# Side-chain swaps in a minibinder for an AlpA family regulator

The target is an AlpA family transcriptional regulator from Massilia.

Target sequence: MIQNDHLIPVTKVASILGIGVSTAWLWCTTKAGFPIPMRLSPKCTRWSLNEVNSFAEGLKLARYCG

Starting minibinder sequence: SIYDRPAKEIVSSLIRFIEKNFPKSKLAQRIVKEIKEKAKDIGNNINDIMELLVMIALSHPMTSDQRAEFVSLMEQLVAVDEAAKAAQ

Backbone model:
Amino acid sequence: MIQNDHLIPVTKVASILGIGVSTAWLWCTTKAGFPIPMRLSPKCTRWSLNEVNSFAEGLKLARYCG
Amino acid sequence: SIYDRPAKEIVSSLIRFIEKNFPKSKLAQRIVKEIKEKAKDIGNNINDIMELLVMIALSHPMTSDQRAEFVSLMEQLVAVDEAAKAAQ
């Protein structure tokens, strides 16, 4: 069992990333490196919080300098 | 809203895509039935529709061409929904 990880719903994923919920779903299919969700039951889809945070850190490394 | 017709056309195209590409999948048939029900009110059900579309993508391998078409339609749907909400 992974210590200090949590399984979070799409609404939390969207909140962490500062995007809309529909955009979070879209990024599952479009965004390179976006965490793959876990389908725990037919109506229960969750992400690893650690993976979402790692994805967010990757975005910081790719930020534009203008 | 003035964007309801374009969104319904895009959802219809997604349904046709799924039916064409996964005709023997019982899971896809069930998902399409749910999409049709949610499509009665796309604006309130956009997030449910998107989840169902993602379930198609995660459950069914796609060729590069299939994926490009599917993703393009999903992008269009989100864009139309965002435009409709911004116009309110």

All structures and binding outcomes here are predicted, not measured.

## The helices facing target W25 and L26

The first mutant, M50N with E51K, is predicted to bind worse than the starting design, which remains the running best. Binder M50 lies against target W25 and L26, whereas asparagine leaves L26 and hydrogen bonds to target S22. Lysine at 51 trades the glutamate's hydrogen bond with target T45 for one to the target K43 backbone. Reduced nonpolar cover and the reversed charge are both plausible costs.

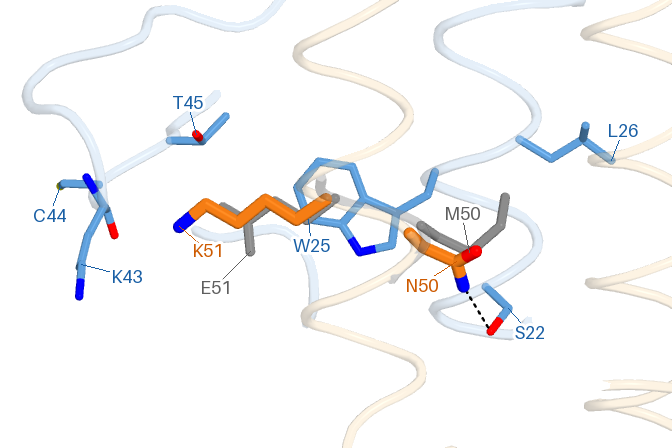
E51K and M50N near target S22, W25, L26, K43 and T45, with old side chains gray, new ones orange and target residues blue. Here and below, any dashes link polar atoms that lie close in one sampled model; the text goes by what most predictions agree on, which may be fewer bonds.

I46L with M74T is unfavorable for predicted binding. Binder L46 gains a contact with target S22, but the short threonine at 74 only grazes target L26 and T29, where methionine rests against both. The lost reach may outweigh the new contact.

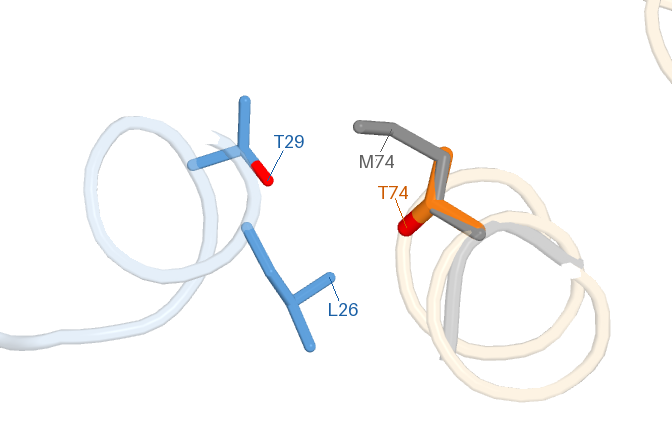
M74T beside target L26 and T29.

The computed binding call for M50L with V54M is a loss. Leucine at 50 keeps target W25 but exchanges target L26 for S22. Methionine at 54 retains the valine's contacts with target W25 and C28 and extends to T29 and P37. Touching more of the target evidently does not ensure a better fit.

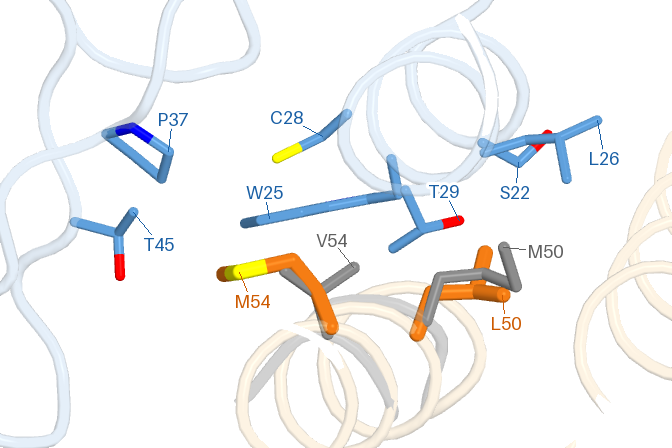
V54M and M50L among target S22, W25, L26, C28, T29 and P37.

The A57L and V71D mutant is modelled to bind worse. Leucine at 57 firms up a marginal contact with target T29, which binder M74 then loses. Aspartate at 71 sits against target T30 as valine does, and partly shielding its charge from water may be costly.

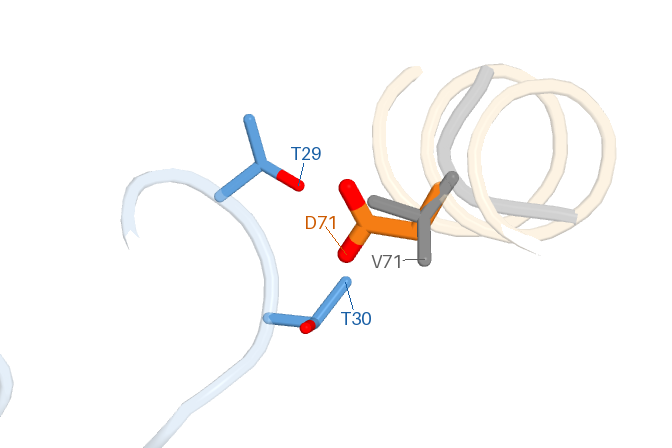
V71D next to target T29 and T30.

## The surface between target S22 and R39

E51K with V78F is strongly unfavorable for predicted binding. Lysine stays on target W25 but loses the bond to target T45, and it brings positive charge toward the target's R39 and K43. Phenylalanine at 78 adds target T23 to the valine's S22 and L26 contacts, while binder E75 shifts from target L26 to T30. Crowding at 78 may compound a charge mismatch at 51.

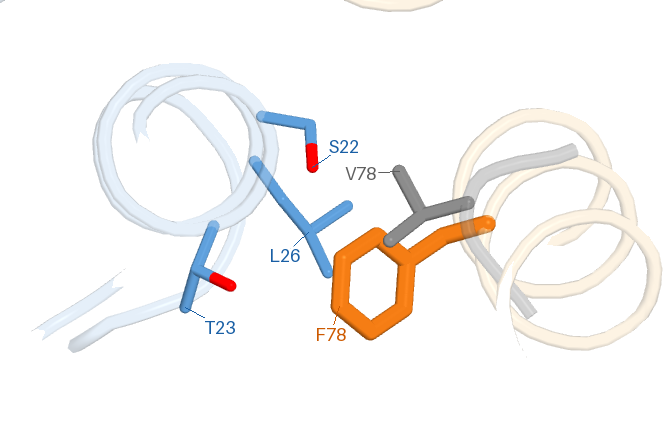
V78F beside target S22, T23 and L26.

For M50F with A57S, the computed call is essentially no change, and the swaps are not kept. Phenylalanine contacts target S22 and W25 but not L26, and serine, like alanine, only brushes target T29. Binder M74 loses T29 here too, so that loss need not mean a poorer design.

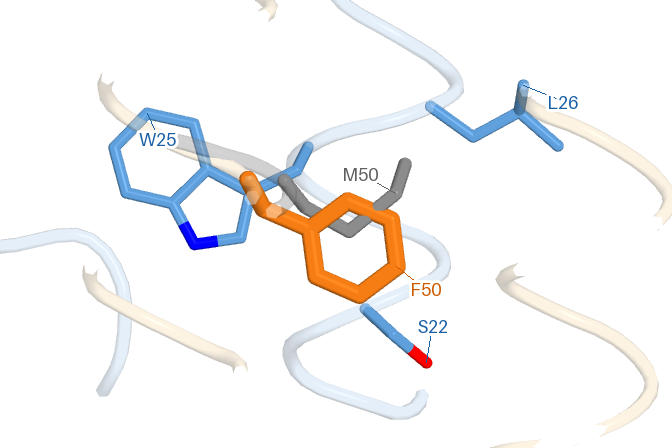
M50F with target S22, W25 and L26.

The L27I and E51M mutant is expected to bind worse. Binder position 27, on helix 2, has no consistent contact with the target before or after. Methionine at 51 preserves the contact with target W25 but drops the hydrogen bond to T45. The missing carboxylate is the likelier cause, although an effect of L27I on the binder's fold cannot be excluded.

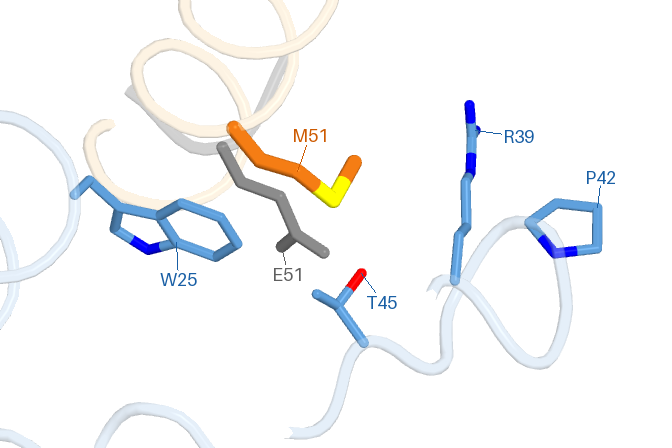
E51M near target W25, R39, P42 and T45.

M50N with V54H is unfavorable for modelled binding. Asparagine again gives up target L26 and bonds to S22. Histidine keeps target W25 and C28 and adds a hydrogen bond to T29, while binder L58 loses target P37. The new polar bonds apparently do not repay the nonpolar contact given up.

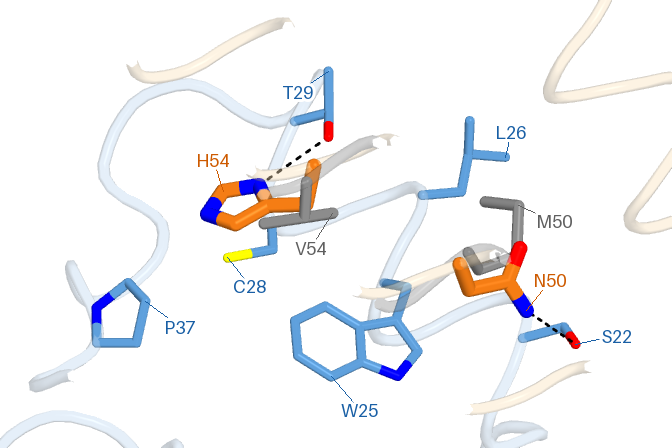
V54H and M50N among target S22, W25, L26, C28, T29 and P37.

The predicted binding call for M55E with E75K is a gain, and this mutant becomes the running best. Methionine at 55 simply leans on target R39, whereas glutamate keeps that contact and forms a salt bridge with the arginine. Position 75 touches target L26 with either charge. The salt bridge is an appealing explanation, but neither swap is tested alone.

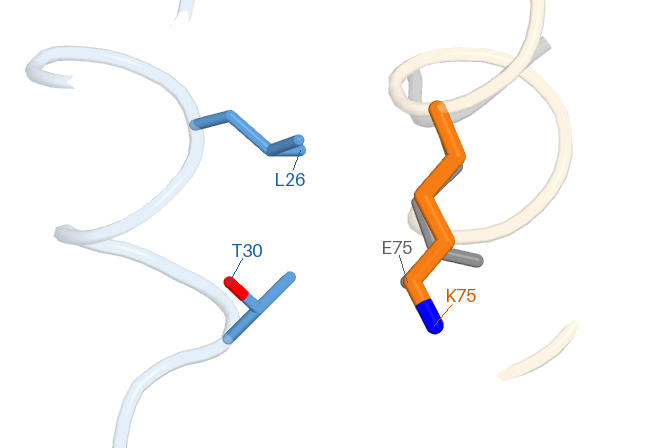
E75K beside target L26 and T30.

Built on that design, the E51Y and V71N mutant is predicted to bind worse. Tyrosine spreads over target W25, R39 and T45 without the T45 hydrogen bond, and binder E55 no longer nestles against R39. Asparagine at 71 bonds to target T29, but binder R67 loses its own bond to the T29 backbone. Both new side chains seem to displace existing interactions.

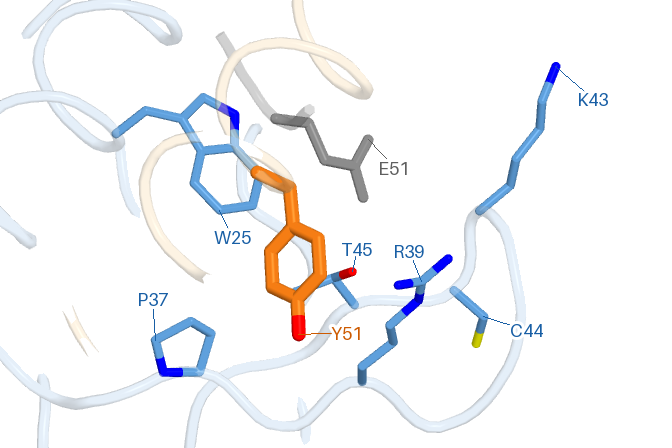
E51Y among target W25, P37, R39, K43 and T45.

## The target helix from V21 to T29 and the nearby strand

M74K with V78R is strongly unfavorable for computed binding. In the running best, binder M74 meets target T29 and binder V78 covers target S22 and L26. The mutant cannot be placed reliably on the target, so its contacts are unknown. Long, positively charged side chains probably suit these close-fitting positions poorly.

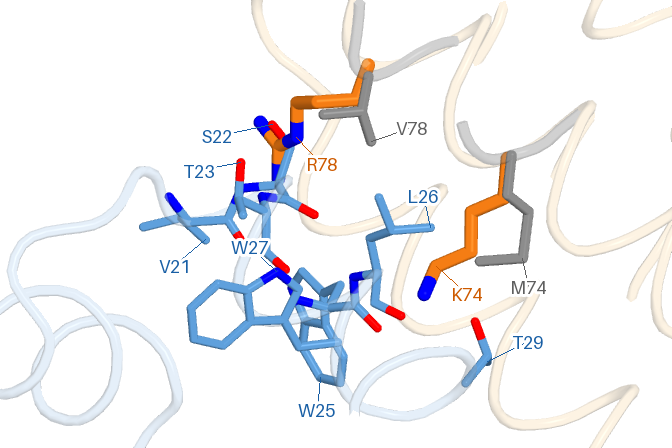
V78R and M74K laid onto the earlier design's pose, near target S22, T23, W25, L26 and T29.

The modelled binding call for N47F with E51H is a large loss. Phenylalanine stays against target V21 but cannot make the asparagine's hydrogen bond to the target S22 backbone. Histidine at 51 still touches target W25 and bonds to T45, while binder M50 and M74 lose target L26 and T29, respectively. The missing backbone bond, the missing negative charge or both may be responsible.

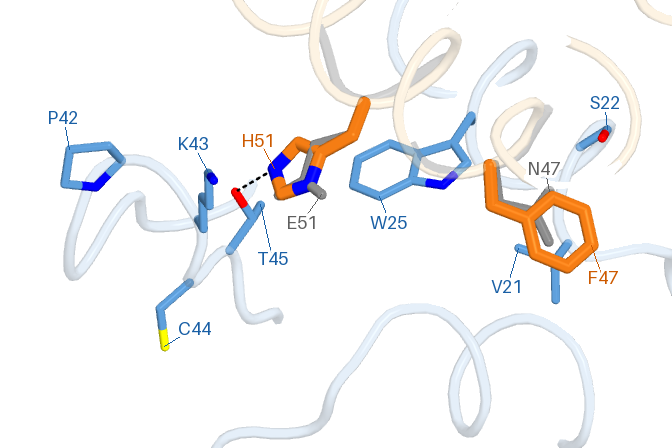
E51H and N47F near target V21, S22, W25, K43 and T45.

The M50F and D81Y mutant is expected to bind worse. Phenylalanine again lacks the contact with target L26. Binder D81 hydrogen bonds to target S22, whereas tyrosine only rests against it, and binder E82 moves its bond from target T23 to S22. Because the earlier M50F mutant is about neutral, suspicion falls on D81Y, though the backgrounds differ.

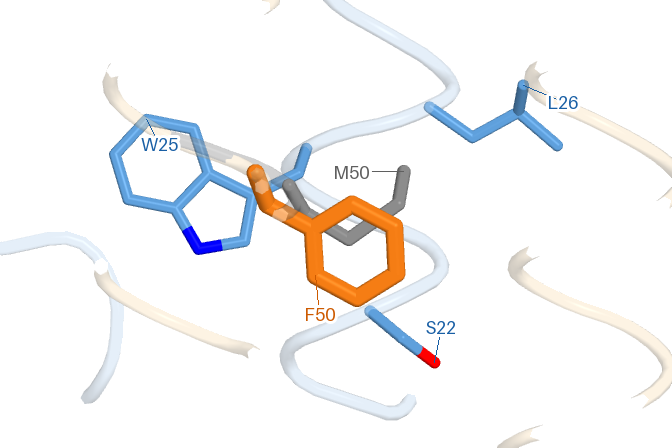
M50F beside target S22, W25 and L26.

E34Y with E51D is roughly neutral for predicted binding and is not carried forward. Tyrosine at 34 gives up a faint contact with target K43. Aspartate at 51 keeps target W25 and the T45 bond and adds a salt bridge to R39, although binder N47, M50 and M74 each shed some contact. Set beside the other swaps at 51, this suggests that an acidic group matters more than side-chain length.

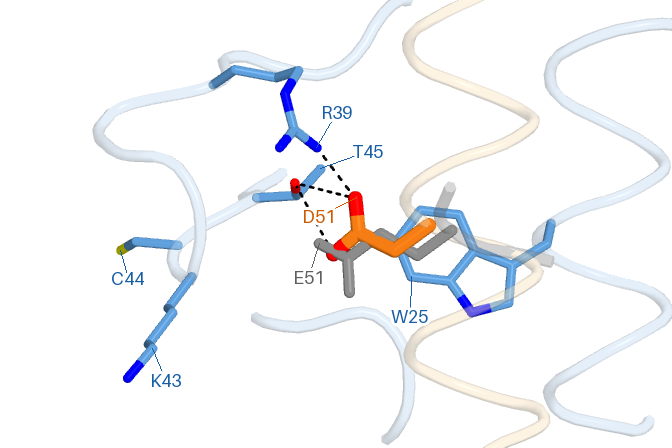
E51D among target W25, R39, K43, C44 and T45.

The computed binding call for E51L with V78Q is a large loss. Leucine touches target W25 and T45 but offers neither charge nor a hydrogen bond. Glutamine keeps target S22 and L26 and even bonds to T23. Like phenylalanine and arginine, it is larger than valine, so space at 78 may be limited, although each of these swaps comes with a second change.

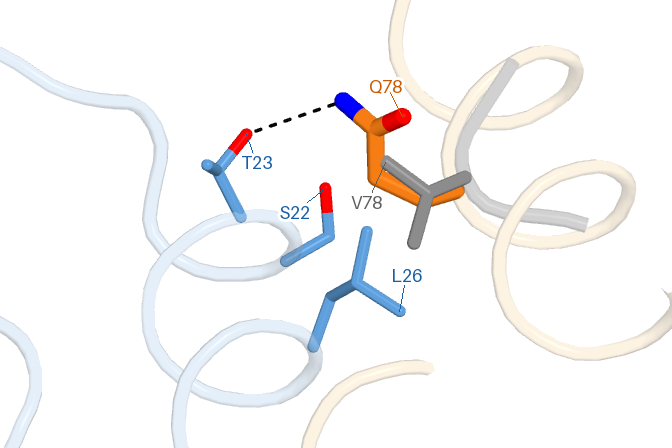
V78Q next to target S22, T23 and L26.

The N47K and V54P mutant is predicted to bind worse. Lysine retains target V21 but loses the bond to the S22 backbone. Proline still meets target W25 and C28, yet binder E51 loses its bond to target T45. Proline lacks the backbone NH that holds a helix together, so it may distort helix 3.

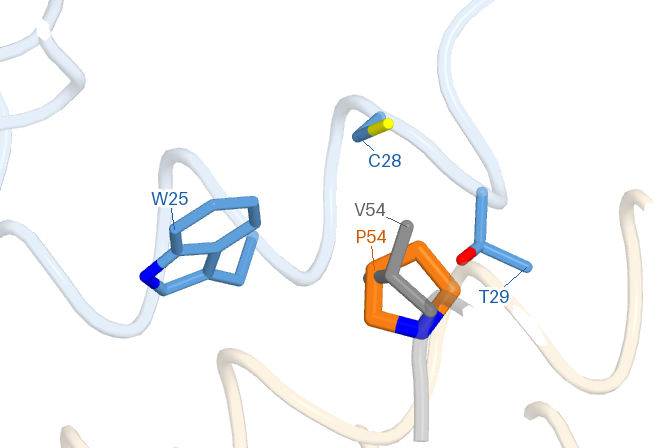
V54P with target W25, C28 and T29.

## The rim around target T30 and P37

L58Y with R67H is favorable for modelled binding, and both swaps join the running best. Leucine at 58 reaches only target P37, whereas tyrosine lies along I36 and P37 and hydrogen bonds to the target C28 backbone. Histidine at 67 preserves the arginine's bond to the target T29 backbone, and binder E34 gains a salt bridge with target K43. A ring tipped with a hydroxyl plausibly suits a nonpolar loop beside exposed backbone, though R67H may also contribute.

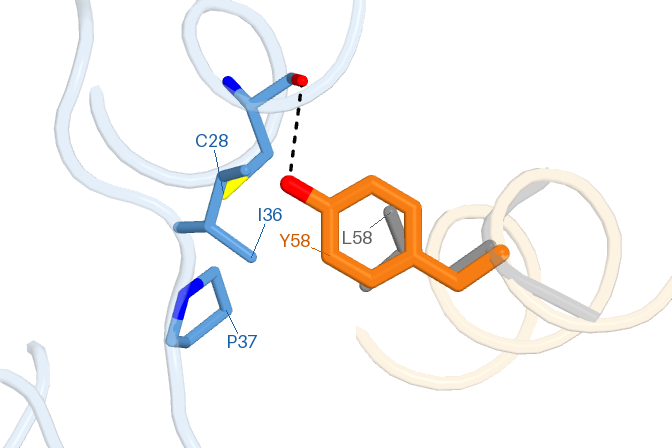
L58Y beside target C28, I36 and P37.

The predicted binding call for K38R with V71F is a loss. Arginine at 38 leaves a positive charge near target K43, just as lysine does. Phenylalanine at 71 keeps target T30 and reaches L26, while binder N47 loses its bond to the target S22 backbone. The ring may shift how the binder sits, and together with the aspartate and asparagine mutants it suggests that 71 is best kept small and nonpolar.

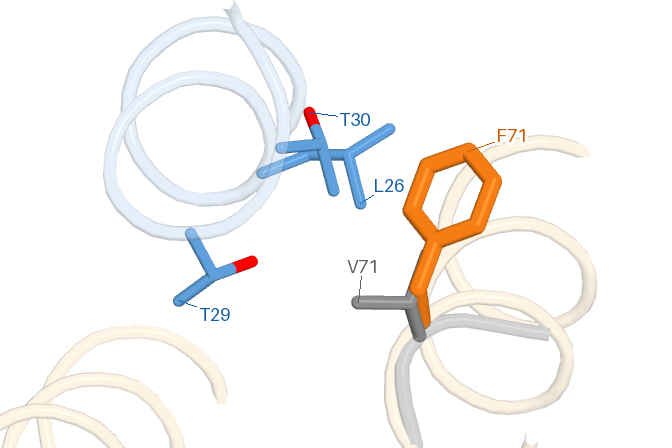
V71F near target L26, T29 and T30.

The P6R and K75E mutant is expected to bind better and becomes the running best. Binder position 6, on helix 1, makes no lasting target contact with either side chain. Position 75 returns to its original glutamate and still touches target L26, while the salt bridge between binder E34 and target K43 disappears. These contacts do not explain the gain.

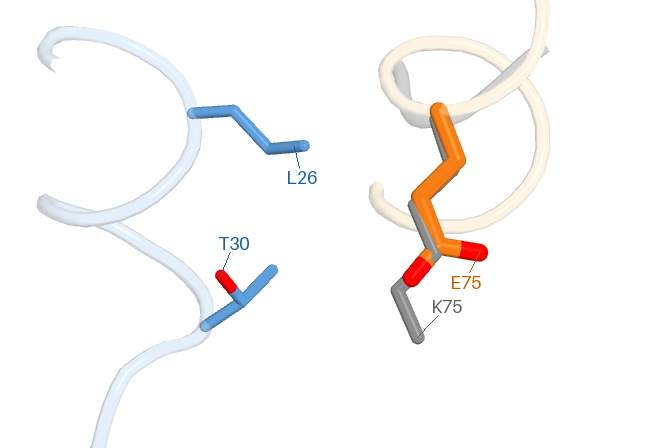
K75E beside target L26 and T30.

## The interface as a whole

The overall best design carries P6R, M55E, L58Y and R67H, with glutamate restored at 75. It is predicted to bind far better than the starting design, and its interface is modelled with confidence.

Final sequence: SIYDRRAKEIVSSLIRFIEKNFPKSKLAQRIVKEIKEKAKDIGNNINDIMELLVEIAYSHPMTSDQHAEFVSLMEQLVAVDEAAKAAQ

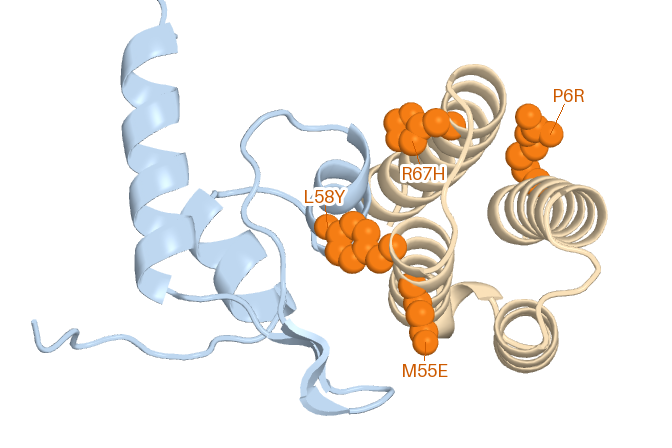
The final complex, with the target pale blue, the binder pale orange and side chains that differ from the start as orange spheres.

The predictions favor a binder whose helices 3 and 4 present a nonpolar center to the target helix. Binder M50 and V54 cover target W25, binder M50, M74 and V78 surround target L26, and binder V71 meets target T30. Because the swaps come in pairs, preferences at single positions are inferences. They point to long, flexible nonpolar side chains at 50 and 74 and compact ones at 54, 71 and 78.

Around that center, the predictions favor specific polar partners: asparagine at 47 for the target S22 backbone, an acid at 51 for target T45 near R39 and K43, and binder D81 and E82 for target S22 and T23. Tyrosine at 58 against target I36 and P37 is favored together with histidine at 67, which bonds to the target T29 backbone. Glutamate at 55 accompanies a gain, although its salt bridge to target R39 is not among the final contacts.

The changes to avoid are removing the acid at 51, giving up the backbone bond at 47, enlarging 78, and putting polar or charged groups or proline into the nonpolar center. Added contacts alone are a poor guide, since many mutants that gain them are still predicted to bind worse.